Interface review of a minibinder against a kinase inhibitor protein

The binder covered a surface of its target, a kinase inhibitor protein, that was made mostly of loops. It included an acidic loop, a proline-rich stretch and several tryptophan and histidine side chains. The binder was an 80-residue miniprotein.

Target sequence: MEKMRLTSPAFQDNGRIPARYTCDGDNMNPELRFENVPAGTKSLALVMEDPDAPNGLWVHWILWNIGPRVTTLVEQAEPREVVIGKNSWGHNQYGGPCPPSGSHRYIFRLYALDTTLDLAGTASKGQLDVAMQDHILAEASLTGLYGGG

Starting binder sequence: MKKEKKYAILRKKIGDEYYYEKLELDENGKATFVMPVSEKAIKRFYGNPKILSLEEVSEYLTPEQLKIFSNDDLARIYYN

The binder's third strand lay against target W89, H91 and Q93. The following loop and first helix met target C23, D24 and D26, while the binder's C-terminal end reached target N55, W58 and C98. All structures and changes in binding were computed predictions, with nothing measured experimentally. Each mutant was built on and compared with the reference, meaning the best design so far, and every swap refers to a binder position.

The first mutant, S38Y, replaced a loop serine that hydrogen bonded to the backbone of target C23 and both touched and hydrogen bonded to target D24. Predicted binding was reduced. The mutant could not be placed on the target with confidence, probably because a tyrosine ring is too large to keep the serine's short polar contacts.

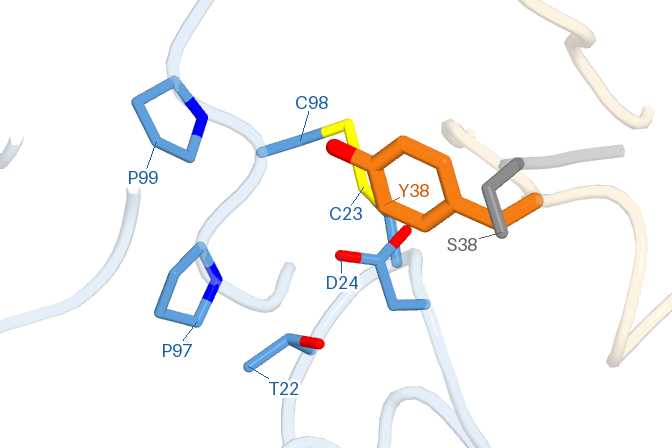
S38Y laid onto the reference pose near target C23 and D24, with the old side chain gray, the new one orange and target residues blue. Throughout, dashed lines are the polar contacts of just the one model drawn; some don't hold up in repeat predictions, and the text doesn't count them.

F33I+I77K changed a strand phenylalanine that rested on target H91 and Q93 and a helix isoleucine that touched target N55. The modelled interface improved, and this mutant became the reference. Both new residues kept the same partners. Isoleucine suits a strand, and lysine may be a better neighbor for a polar asparagine, but neither swap was tested alone.

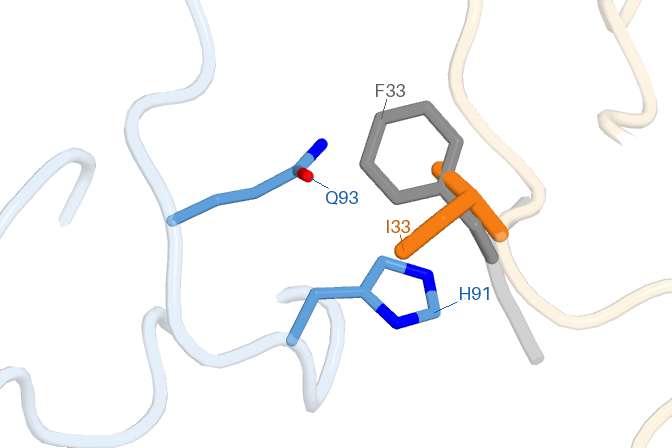
F33I beside target H91 and Q93.

K2M+I33R combined a swap at a loop lysine that had no lasting target contact with one at the isoleucine on target H91 and Q93. Predicted affinity was lower. The binder shifted, and its R33 hydrogen bonded to the backbone of target N27. Binder V34 moved its backbone hydrogen bond from target H91 to Q93, while binder M35 left target W89 and H91 for N27. The arginine may have drawn the strand out of its earlier alignment.

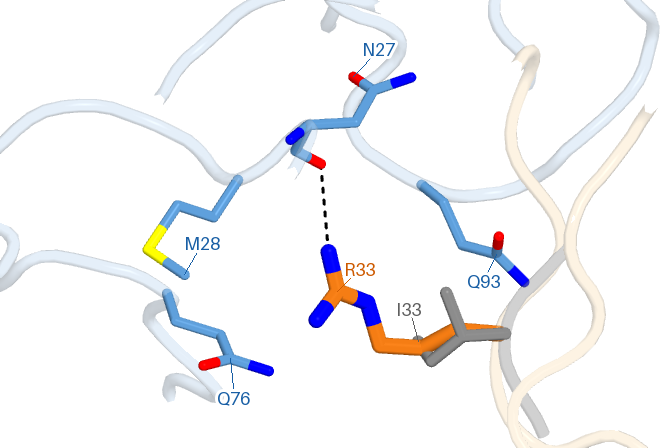
I33R near target N27 and Q93, with the old binder laid onto the new pose.

In I33Y+K77I, tyrosine replaced that same isoleucine, and the lysine against target N55 reverted to isoleucine. The modelled interface deteriorated sharply, leaving no reliable binding geometry. The starting design had docked with I77 and F33, so suspicion fell on the tyrosine and its extra hydroxyl.

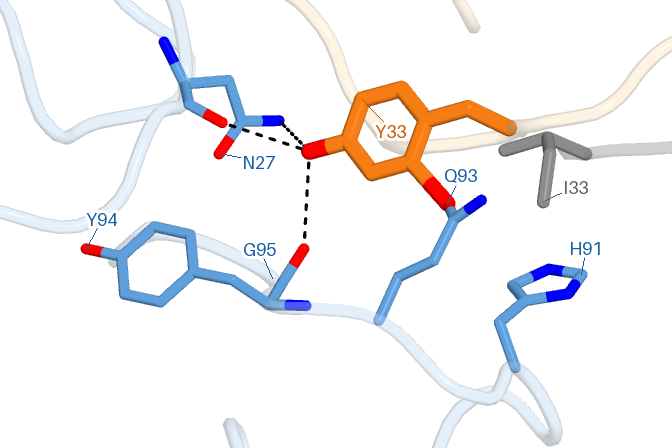
I33Y among target N27, H91 and Q93.

S38V altered the serine hydrogen bonded to target C23 and D24. Predicted binding was greatly reduced, and the binder's position became uncertain. Valine is far smaller than tyrosine, but it is branched and has no hydroxyl, which suggested that this site needed serine's hydrogen bonding as well as its compact shape.

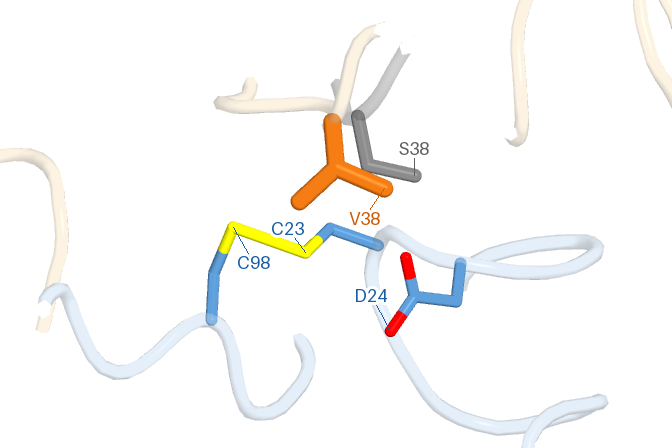
S38V next to target C23, D24 and C98.

Y78V exchanged a tyrosine in the last helix that lay against target W89 and hydrogen bonded to it through the backbone. Predicted affinity was much lower, with no dependable model of the complex. Valine has the same backbone groups, so the likely losses were the broad aromatic surface against the tryptophan and perhaps the local helix shape, which valine supports poorly.

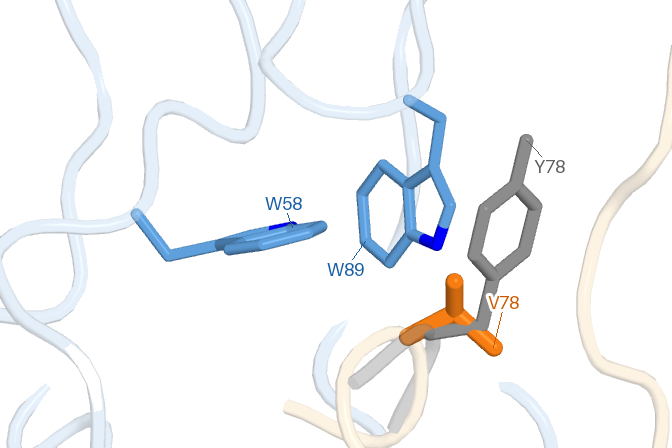
Y78V with target W58 and W89.

F45R+N80H changed a helix phenylalanine on target G25 and the binder's terminal asparagine. That asparagine touched target A53 and W58, and its backbone hydrogen bonded to target H60, C98 and Y106. The modelled interface deteriorated. Binder H80 kept all of those contacts and binder R45 formed a salt bridge with target D26, but binder K77 lost touch with target N55. The new charge pair may have been a poor trade for the phenylalanine's packing, although the swaps were not separated.

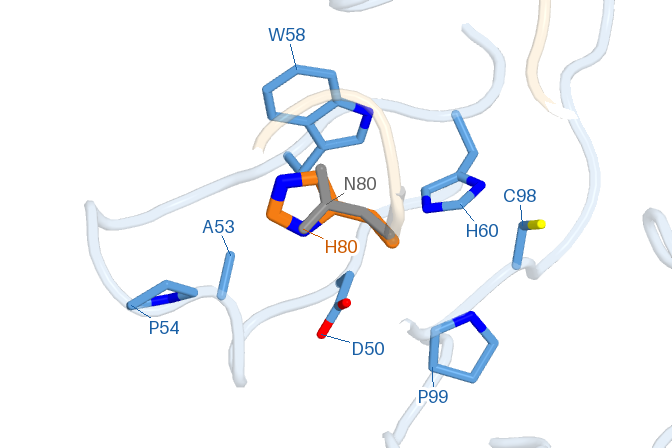
N80H among target A53, W58, H60 and C98.

M35L+P36M altered neighbors in the third strand, where the methionine contacted target W89, H91 and G95 and the proline sat against target W89 and C98. A large reduction in predicted binding followed, and no convincing placement emerged. Losing the rigid proline ring could have loosened the end of the strand, but this pair alone could not show which swap was responsible.

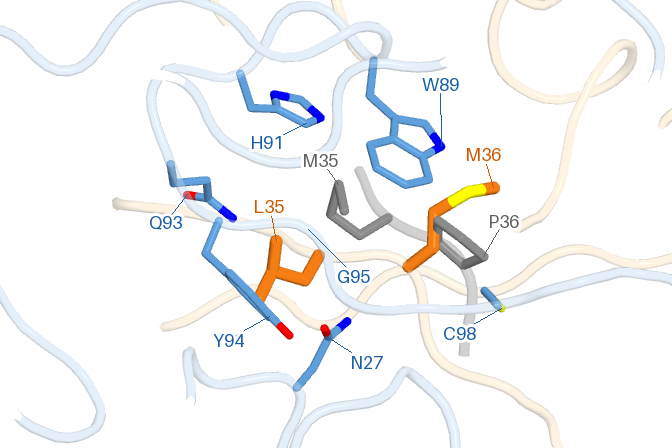
M35L+P36M beside target W89, H91, G95 and C98.

S38Y+A41Y put tyrosines in place of the serine at target C23 and D24 and the helix alanine that also touched D24. The modelled interface deteriorated severely, and the docking was unresolved. Both original residues were small and close to the acidic loop, so crowding was a plausible cause.

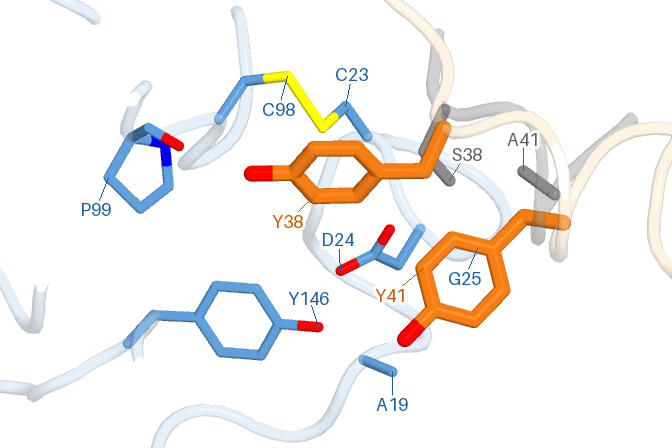
S38Y+A41Y laid onto the reference pose near target C23, D24 and G25.

K40M+A41L replaced a lysine that only grazed target D24, along with the alanine resting on it. Predicted affinity was far lower. No trustworthy complex was obtained, even with binder S38 intact. Leucine may have been too bulky there, and the pair also removed a positive charge and added hydrophobic surface beside a carboxylate.

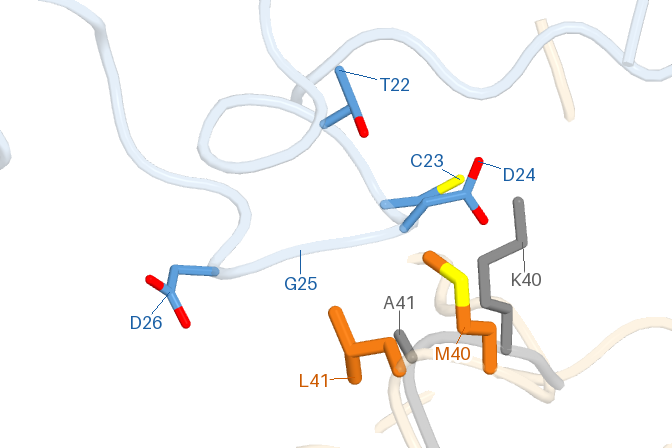
K40M+A41L by target D24, G25 and D26.

I33Y+N80Q changed the isoleucine on target H91 and Q93 and lengthened the terminal residue at target A53 and W58. Predicted binding was strongly reduced, and the new contacts could not be read reliably. Both mutants containing I33Y had now fared very poorly, which pointed toward the tyrosine without clearing the glutamine.

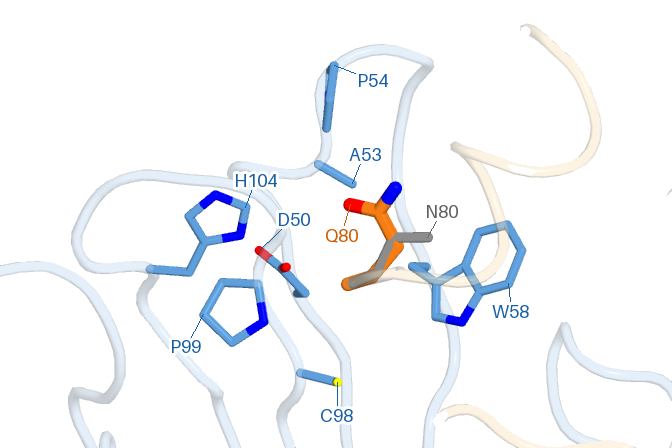
N80Q near target A53, P54, W58 and C98.

K22V+N80H paired a swap at a second-strand lysine, which made no persistent target contact, with histidine at the terminal site on target A53 and W58. The modelled interface deteriorated greatly, and the binder had no well-defined position. Histidine had preserved the terminal contacts in F45R+N80H, so K22V might have acted through the binder's own fold. The contacts did not explain the result.

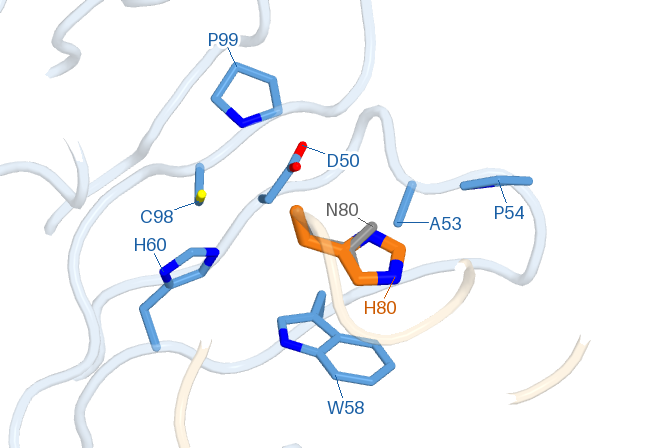
N80H with target A53, W58, H60 and C98.

M35D+P36L returned to the methionine and proline that shared target W89 and reached target H91, G95 and C98 between them. The mutant had much lower predicted affinity and no credible bound arrangement. Aspartate would put a charge against a largely nonpolar patch, and leucine would remove the proline's backbone constraint. Either could have been enough.

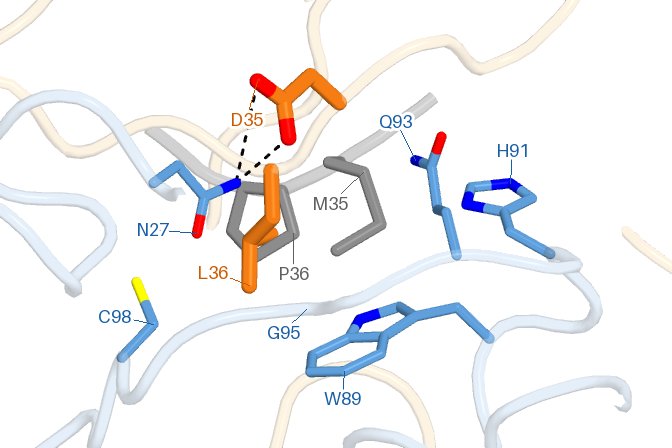
M35D+P36L near target W89, H91 and C98.

S38M+K77T replaced the serine bonded to target C23 and D24 and the lysine beside target N55. Predicted binding was reduced by a wide margin, with the binder's orientation left in doubt. The threonine's share was unknown, but methionine lacks a hydroxyl, and the result matched the earlier losses whenever binder S38 was replaced.

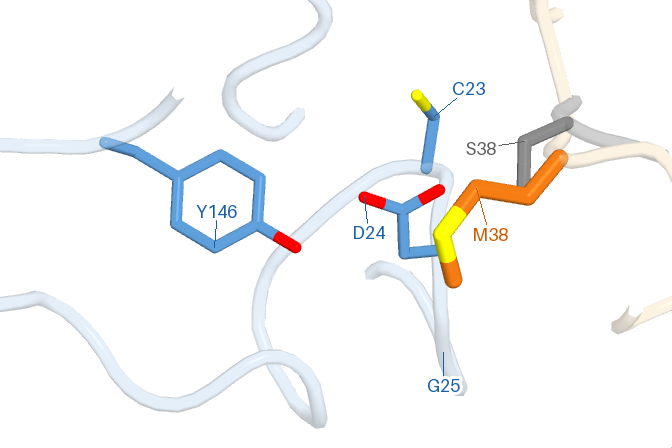
S38M laid onto the reference pose beside target C23, D24 and G25.

V34F+K77E changed the valine whose backbone hydrogen bonded to target H91 and reversed the charge of the lysine at target N55. The modelled interface deteriorated heavily, and no firm contacts could be assigned. Glutamate might have been unwelcome on a target face that already carried several aspartates, or phenylalanine might have disturbed the strand.

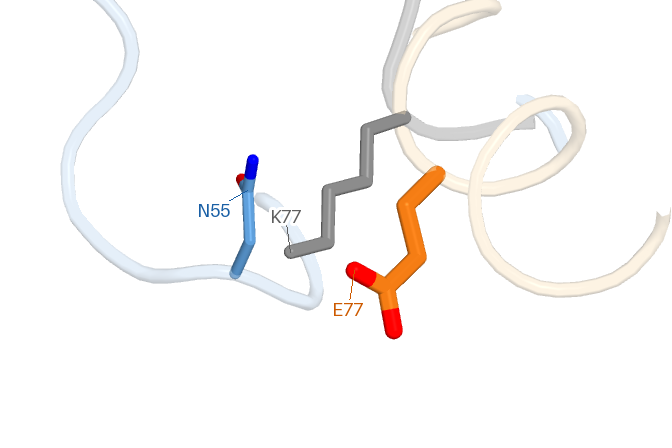
K77E next to target N55.

T32A+M35L altered a threonine at the edge of target H91 and the methionine on target W89, H91 and G95. Predicted affinity was higher, and both swaps were carried into the new reference. Binder A32 still only brushed target H91, while binder L35 kept the methionine's partners. Leucine may have filled the site with less flexibility to lose, although alanine could also have contributed. Its tolerance here made P36M the likelier source of trouble in M35L+P36M.

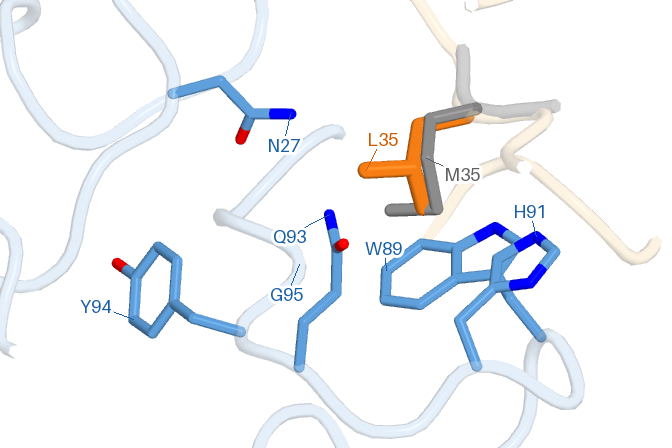
M35L against target W89, H91 and G95.

E21F replaced a second-strand glutamate that had no regular contact with the target. Predicted binding was improved, making this mutant the reference. The phenylalanine made no regular contact either. Elsewhere, binder F45 gained a contact with target D26, while binder L35 and N80 lost theirs with target G95 and A53, respectively. An indirect effect through the binder's fold was possible, but these changes offered no clear explanation.

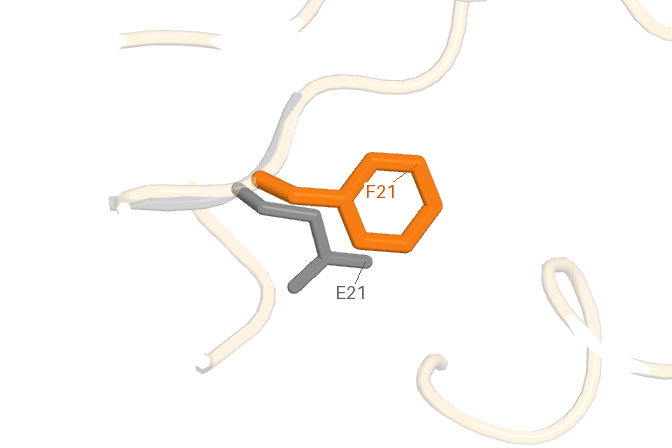
E21F, with no target residue close enough to be drawn.

F45R+N80M changed the phenylalanine that now lay on target G25 and D26 and the terminal asparagine against target W58. The outcome was lower predicted affinity. Binder R45 made only glancing contact with the loop and formed no salt bridge. Binder M80 touched target A53, P54 and W58 and kept the backbone hydrogen bonds to target C98 and Y106, but lost the one to H60. That loss or the weaker packing at binder position 45 could have accounted for the result.

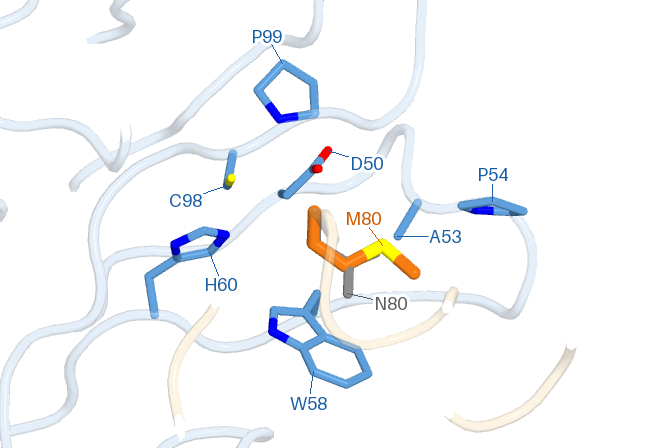
N80M among target A53, P54, W58, H60 and C98.

The best design overall was the reference established by E21F. It carried E21F+T32A+F33I+M35L+I77K relative to the start, its predicted binding was greatly improved, and its interface was modelled with confidence.

Final binder sequence: MKKEKKYAILRKKIGDEYYYFKLELDENGKAAIVLPVSEKAIKRFYGNPKILSLEEVSEYLTPEQLKIFSNDDLARKYYN

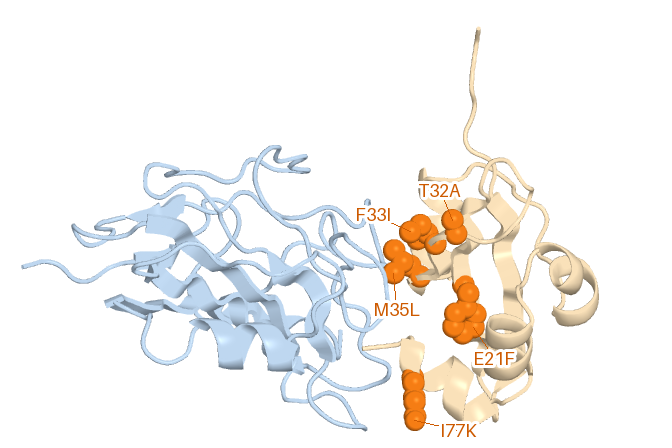
The whole final complex, with the target pale blue, the binder pale orange and the side chains that differ from the start as orange spheres.

The predictions favored a binder that held this target in three places. Along target W89, H91 and Q93, they favored a strand with medium-sized aliphatic side chains at binder positions 33 and 35, a backbone hydrogen bond from V34, and proline at 36. At the target's acidic loop, they favored serine at binder position 38, the best-supported preference in the series, with a small alanine at 41 and phenylalanine at 45. At the binder's C-terminal end, they favored K77 beside target N55, aromatic Y78 on target W89, and N80 with its backbone bonded to target H60, C98 and Y106. Binder Y79 lay on target C98 and P100 but was never varied. Away from the interface, phenylalanine was preferred to glutamate at binder position 21.

The predictions disfavored larger or nonpolar replacements for binder S38 and valine in place of binder Y78. On the weaker evidence of paired swaps, they also disfavored tyrosine or arginine at binder position 33, acidic residues at 35 or 77, loss of the proline at 36, bulk at 41, and arginine at 45, even when it formed a salt bridge.